The nanobody in this study covers a mostly helical face of a pyridoxamine 5'-phosphate oxidase N-terminal domain-containing protein from the Microgenomates group. The surface is rich in glutamates, with hydrophobic side chains between them and a few strand and loop residues alongside. Every structure and every effect on binding described here comes from computation, not from experiment.

Target sequence: MTDTKDLQTSSDNKVTMAELKEVVLDTLRDGIVVNIATTRDNQPWVAAMIYVYDQDFNLYWLTRETTRHSEEIADNPKVAANITAVQENGKARQLQITGEAHLCEDQEISVQIEEKYHERHKEFKNKTLEELAVEVKRYKLYKLETDKIFVTHEALWGHERLEYTP

Starting nanobody: QVQLQESGGGLVQPGGSLRLSCAASGSLSGYYFAGWYRQPPGKQREWVATILFRGITAYADSVKGRFAISRDNAKNTVYLQMNDLKPEDTAVYYCNAANFNSESWGQGTQVTVSS

Co-folded model of the target and the binder:
């Protein structure tokens, strides 16, 4: 059942929660890279990764445990994320996401997520299965458990950020 | 992590066939990669074959055309059909299952090809 709660923009545009959900899904589909913001000792850091997502809008990426962003996540799981998709007319859609990130446990890793990642990541698609089996051992799968999502759609409501509440 | 147990090894004459089985203690549905490796006497472990969850396969050149890997996800089992066996196929054969973050190995089963 679709949530029909309306959102009022500062320009007096009305956006239903169902319409907002569609923009979130379209932006997740069209985005390729997520920028993940981490922190250590009150100093922020930002890293870009290719991501995939699930039906609950959680994000997943492969990275090495030894990277700065991975070490910072291990110390402090609170992260922010940004995904930007630019349309042909030059106008952007953007997601700003808050949540907690962690190294996935075995039960959190599904073949559906692995398939999505292999299909999206060009470097993995161009490898033989032998090469891929070796290459993937260099990385670990991380998950952002999404808490809040804020949506900007320049073409529809300008620069205002609207909160999507599922 | 699943536990893996190989079976089906043994002594066979050159040109013979064997079928190895690898039974998992739990679901293989979370393991995108499954495969077989082998360790010949006095040598390092080497890759033999890989099968993805959806059935795409790849083989080492030395076994291509003679070996066939398969997986039955409903039975949580991986198989290696070995045909036209040669003395150089003599090795301990290990089953492997992996996802992005973890990897499980069986304890191995001995295959000996000797006249």
């Amino acid at each position: 059942m679709t949530d029909t709660k309306d959102l009022q923009t500062s320009s007096d545009n009305k956006v239903t929660m169902a319409e907002l959900k569609e923009v979130v899904l379209d932006t997740l589909r069209d985005g390729i890279v997520v920028n993940i913001a981490t922190t250590r000792d009150n100093q922020p850091w930002v890293a870009a990764m290719i991501y995939v997502y699930d039906q609950d809008f959680n994000l997943y990426w492969l990275t090495r445990e030894t990277t700065r962003h991975s070490e910072e996540i291990a110390d402090n799981p609170k992260v922010a994320a940004n995904i930007t998709a630019v349309q042909e007319n030059g106008k952007a859609r953007q997601l700003q996401i808050t949540g907690e990130a962690h190294l996935c446990e075995d039960q959190e890793i599904s073949v559906q997520i692995e398939e999505k990642y292999h299909e999206r990541h060009k470097e993995f698609k161009n490898k033989t299965l032998e090469e891929l089996a070796v290459e993937v051992k260099r990385y670990k799968l991380y998950k952002l458990e999404t808490d809040k999502i804020f949506v900007t759609h320049e073409a529809l409501w300008g620069h205002e950020r609207l909160e999507y509440t599922p | 992590q699943v536990q893996l147990q190989e079976s089906g090894g043994g002594l066979v004459q050159p040109g013979g066939s064997l079928r190895l089985s690898c039974a998992a203690s739990g679901s293989l549905s979370g393991y995108y990669f499954a495969g077989w490796y082998r360790q010949p006497p006095g040598k390092q472990r080497e890759w033999v074959a890989t099968i993805l969850f959806r059935g795409i396969t790849a083989y080492a050149d030395s076994v291509k055309g003679r070996f066939a890997i398969s997986r039955d996800n409903a039975k949580n089992t991986v198989y290696l059909q070995m045909n036209d066996l040669k003395p150089e196929d003599t090795a301990v054969y290990y089953c492997n299952a992996a996802n992005f973050n973890s990897e499980s190995w069986g304890q191995g089963t001995q295959v000996t090809v000797s006249s």

Residues are numbered sequentially along each chain, without an antibody numbering scheme. Each mutant is built on the template, the best design so far, and compared with it. Substitutions are always in the nanobody.

## Mutant 1: F33->Y/I56->D

F33 in CDR1 rests against the target's L132 and V136, while I56 in CDR2 only grazes its L129. Substituting both gives a predicted gain, and this mutant becomes the template. Y33 keeps the V136 contact and now packs against and hydrogen-bonds to the target's H118, whereas D56 stays peripheral. The added hydroxyl is a plausible cause, though the two substitutions are not separated.

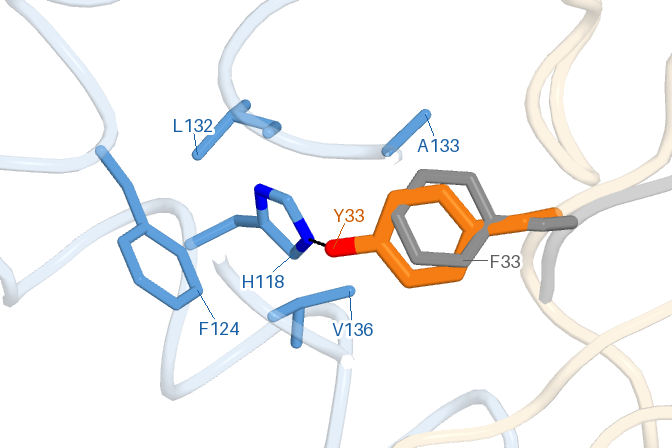
F33->Y near the target's H118, L132 and V136, with the old side chain gray, the new one orange and target residues blue. The close-ups each come from a single predicted structure, whose polar contacts are dashed; a bond that most other predictions lack is treated as absent in the text.

## Mutant 2: F100->I

F100 in CDR3 nestles among the target's L62, E114, Y117, F124, V136 and L141, and its backbone hydrogen-bonds to E114. With isoleucine, the design comes out far behind in the prediction. No reliable binding pose emerges. A shorter, branched side chain probably cannot fill the space that the ring occupies.

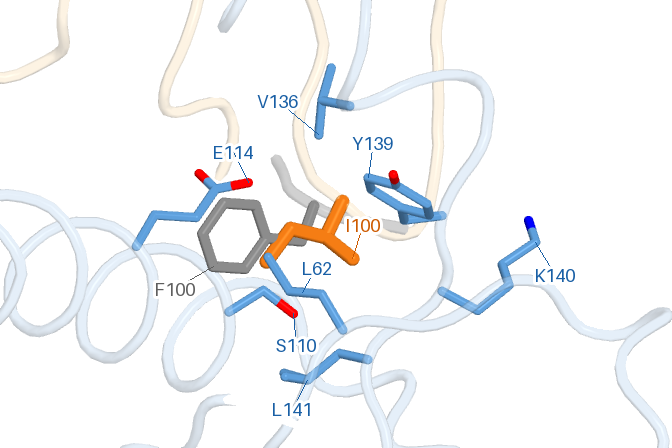
F100->I among the target's L62, E114, V136 and L141.

## Mutant 3: L52->I/S102->A

L52 in CDR2 leans on the target's L129, and S102 in CDR3 hydrogen-bonds to its D106. The pair underperforms in silico. I52 still meets L129, but alanine cannot keep the hydrogen bond. Elsewhere, the binder's Y31 and Y32 gain hydrogen bonds while its Y33, R54 and N99 lose packing, so the cause is hard to locate.

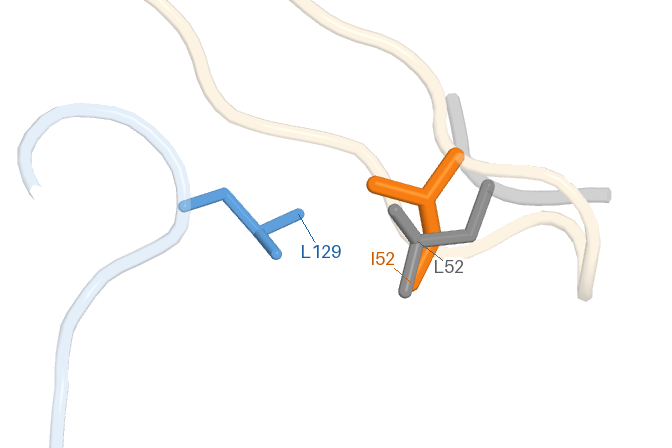
L52->I beside the target's L129.

## Mutant 4: S102->A

Here the serine that bonds to the target's D106 is replaced alone. The prediction is essentially unchanged, and the template stays. A102 hardly reaches D106, so that hydrogen bond appears dispensable. The previous loss therefore seems to involve L52->I, alone or in combination.

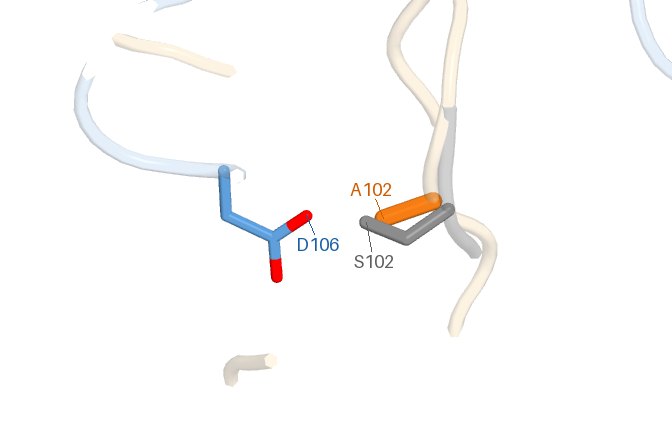
S102->A beside the target's D106.

## Mutant 5: F53->T/S102->A

F53 in CDR2 covers the target's V111, and S102 again gives up its bond to the target's D106. The result is a large predicted loss, with no dependable model of the complex. Since S102->A alone is neutral, suspicion falls on threonine, which is probably too small and polar to cover the valine.

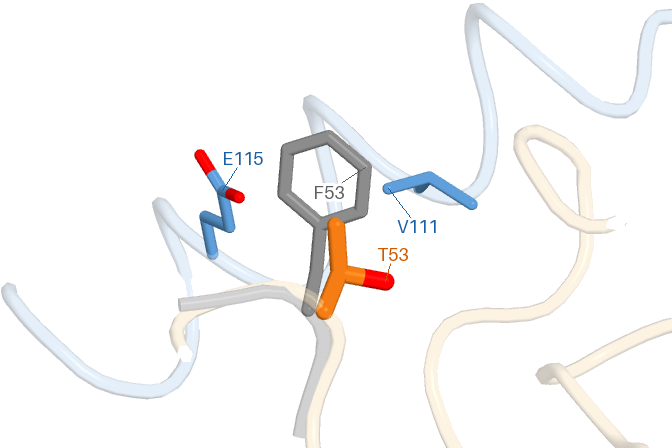
F53->T near the target's V111 and E115.

## Mutant 6: Y33->F/N99->G

Y33 bonds to the target's H118 and lies against its V136, while N99 in CDR3 touches its I109. This mutant falls behind in the prediction, and its placement on the target is uncertain. Removing the hydroxyl could be responsible, as could the flexibility that glycine adds to the loop.

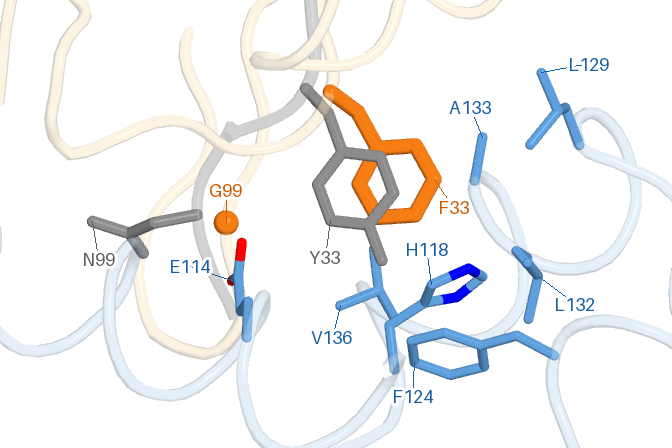
Y33->F/N99->G, with the target's E114, H118, L132 and V136.

## Mutant 7: G30->L/F100->R

G30 in CDR1 barely brushes the target's I109 and V111, and F100 fills the pocket around its L62, V136 and L141. The double substitution outperforms the template in silico and replaces it. L30 packs against the target's E108. R100 keeps those three pocket contacts and forms a salt bridge with the target's E114, to which the binder's Y33 now also hydrogen-bonds. Arginine's long stem and charged tip seem suited to a greasy pocket with an acidic edge, although L30 may share the credit.

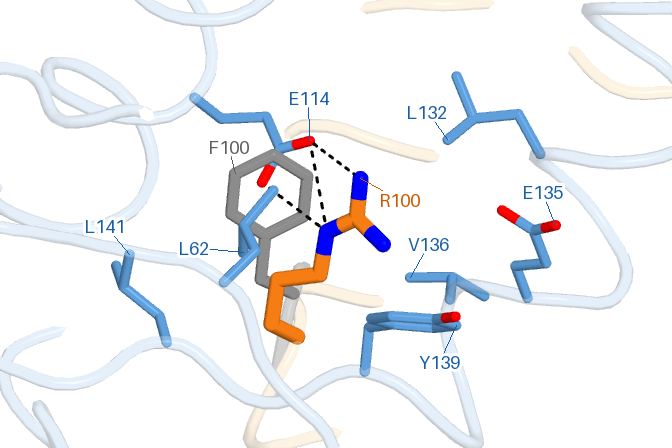
F100->R among the target's L62, E114, V136 and L141.

## Mutant 8: Y32->H

Y32 in CDR1 lies along a target helix, touching V111, E114, E115 and H118. Histidine brings a predicted loss. It keeps the first three contacts but misses H118, which suggests that the smaller ring spans too little of the helix.

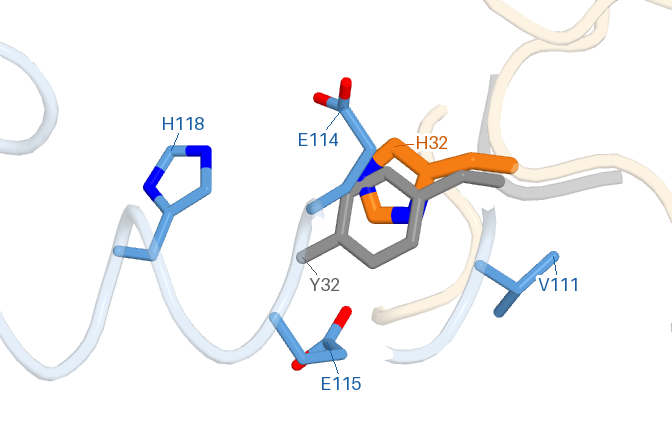
Y32->H against the target's V111, E114, E115 and H118.

## Mutant 9: R100->V

R100 pairs with the target's E114 and reaches its L62, V136, Y139, K140 and L141. Valine underperforms in silico. It still touches L62, E114 and V136, but the salt bridge and the other three contacts disappear. As with isoleucine, a short, branched side chain seems to lack the reach.

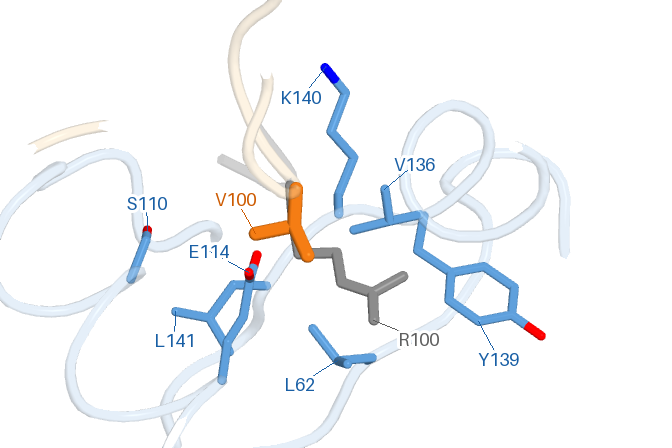
R100->V near the target's L62, E114, Y139 and L141.

## Mutant 10: Y31->M

Y31 in CDR1 hydrogen-bonds to the target's Q107. The methionine mutant comes out behind in the prediction. M31 only skims the target's Q107 and V111, so the loss may reflect the missing hydroxyl or the missing rigid ring.

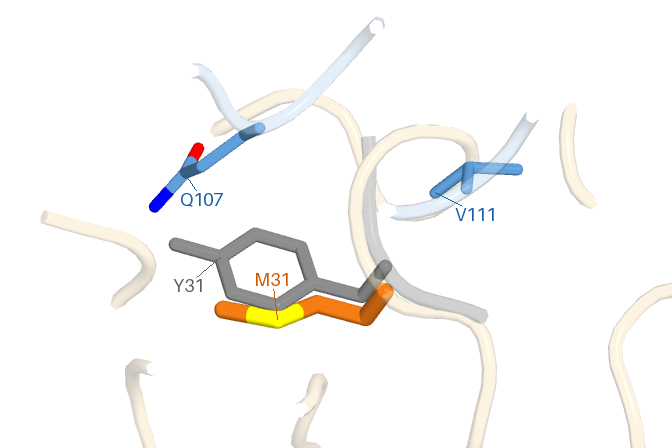
Y31->M near the target's Q107 and V111.

## Mutant 11: Y33->W

Y33 now packs against the target's E114 and V136 and donates a hydrogen bond to E114. A predicted loss follows the switch to tryptophan. W33 keeps both packing contacts without the hydrogen bond, suggesting that a well-placed hydroxyl matters more here than ring size.

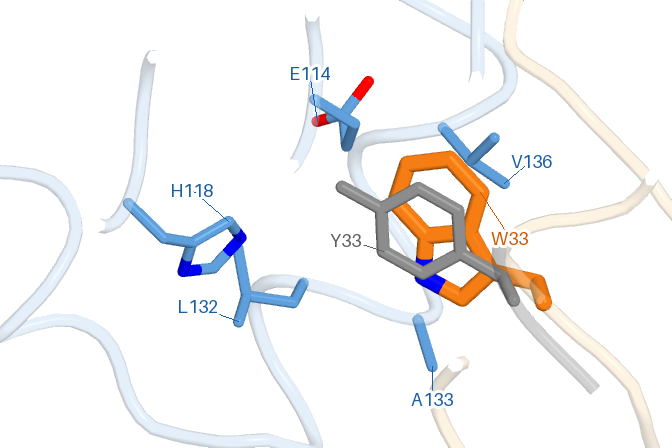
Y33->W near the target's E114, H118 and V136.

## Mutant 12: L52->I

L52, still resting on the target's L129, is now replaced alone. The mutant comes out ahead in the prediction and becomes the template. I52 touches both L129 and H118 on the target, and the binder's R100 gains a hydrogen bond to the backbone of the target's V136, while Y31 loses its bond to the target's Q107. The contrast with mutant 3, which lacks L30 and R100 and carries A102, suggests that isoleucine's value depends on the surrounding design.

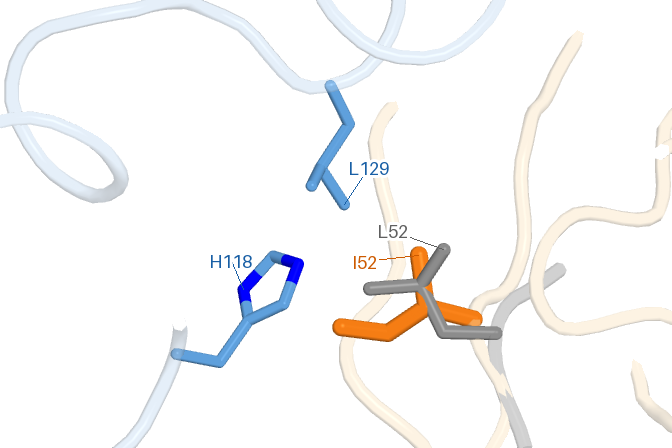
L52->I with the target's H118 and L129.

## Mutant 13: S29->M/Y32->L

S29 in CDR1 makes only glancing contact with the target's V111, while Y32 lies against its E114, E115 and H118 and hydrogen-bonds to E115. Together the substitutions underperform badly in silico, leaving no credible pose. Losing the tyrosine is the likelier cause, given the histidine result, but methionine may contribute.

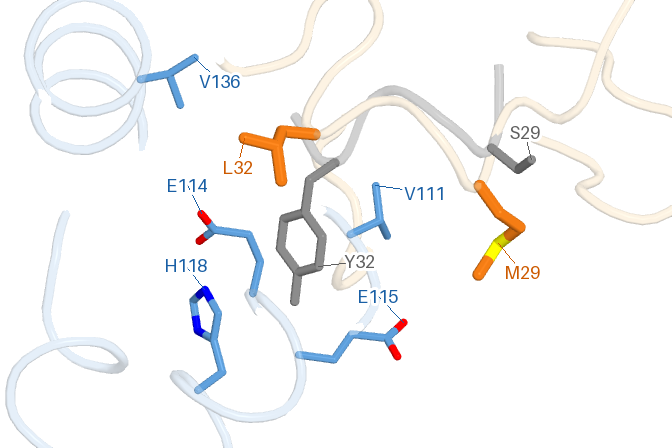
S29->M/Y32->L near the target's V111, E114, E115 and H118.

## Mutant 14: A98->W

A98 in CDR3 sits just within reach of the target's V136. Tryptophan here means a predicted loss. W98 does pack against the target's V136 and K137, but the binder's Y33 loses touch with the target's L132. The bulky ring may disturb the packing nearby.

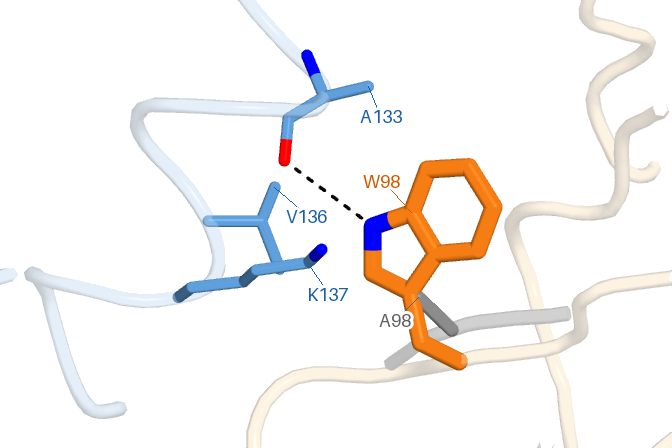
A98->W beside the target's A133, V136 and K137.

## Mutant 15: N99->S

In this template, N99 hydrogen-bonds to the target's Q107. Serine yields a predicted gain and is carried forward. S99 itself scarcely contacts the target, but the binder's N101 gains a hydrogen bond to the target's S110. The benefit may be indirect, with the smaller residue letting CDR3 settle differently.

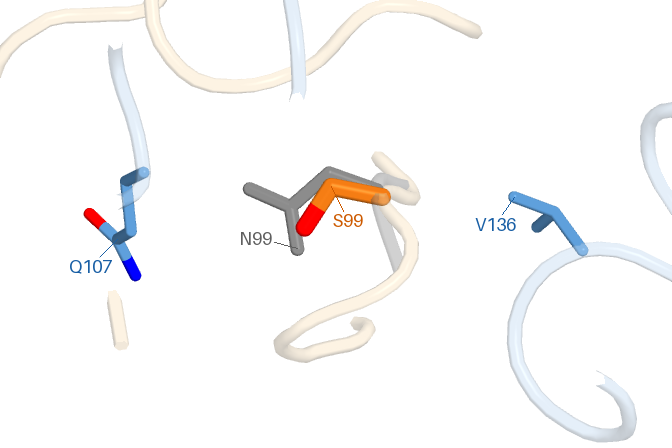
N99->S with the target's Q107 and V136.

## Mutant 16: R100->F/E103->Y

In CDR3, R100 forms a salt bridge with the target's E114 and hydrogen-bonds to the backbone of its V136 and Y139, while E103 pairs with its K137. This mutant lands far behind in the prediction. F100 still packs in the pocket and Y103 against K137, but both salt bridges and those hydrogen bonds are gone. The lost polar contacts probably explain the drop, though neither substitution is isolated.

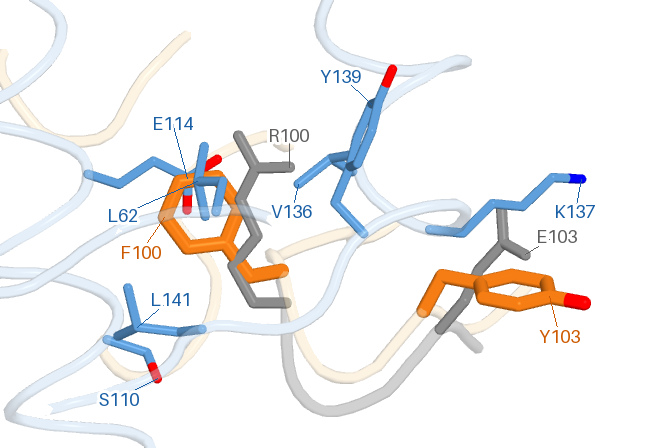
R100->F/E103->Y near the target's L62, E114, V136 and K137.

## The resulting design

The best design overall is mutant 15, which carries G30->L/F33->Y/L52->I/I56->D/N99->S/F100->R. It far outperforms the starting nanobody in silico, and its interface is modelled with confidence.

Final sequence: QVQLQESGGGLVQPGGSLRLSCAASGSLSLYYYAGWYRQPPGKQREWVATIIFRGDTAYADSVKGRFAISRDNAKNTVYLQMNDLKPEDTAVYYCNAASRNSESWGQGTQVTVSS

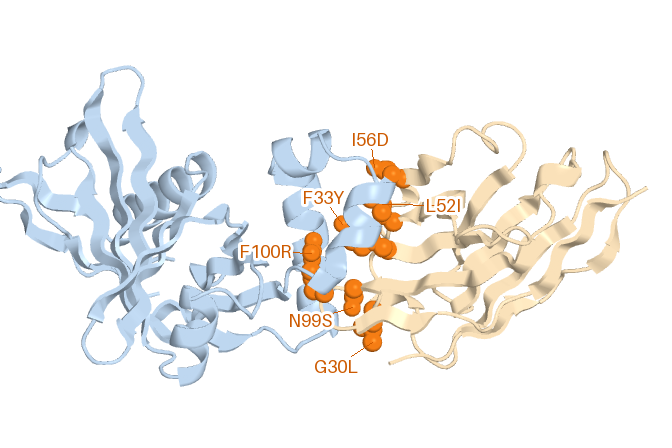
The final complex, with the target pale blue, the nanobody pale orange and side chains that differ from the start as orange spheres.

## What this target wants

The predictions favor side chains that both pack and make polar contacts. Binder position 100 needs reach, and the best design uses arginine to meet the target's L62, V136 and L141 while pairing with its E114. Tyrosine is preferred at 32, along the target helix from V111 to H118, and at 33, where its hydroxyl bonds to the target's E114 and H118. Tyrosine also does better than methionine at 31.

Around this core, the models favor a large hydrophobic residue at binder position 53 over the target's V111 and, in the later template, isoleucine at 52 and serine at 99. The binder's R54 and E103 complement the target's E115 and K137, although neither is tested alone, and the hydroxyl at 102 appears optional.

The predictions argue against short, branched residues at binder position 100, smaller residues at 32, tryptophan at 33 or 98, and removing both CDR3 salt bridges together.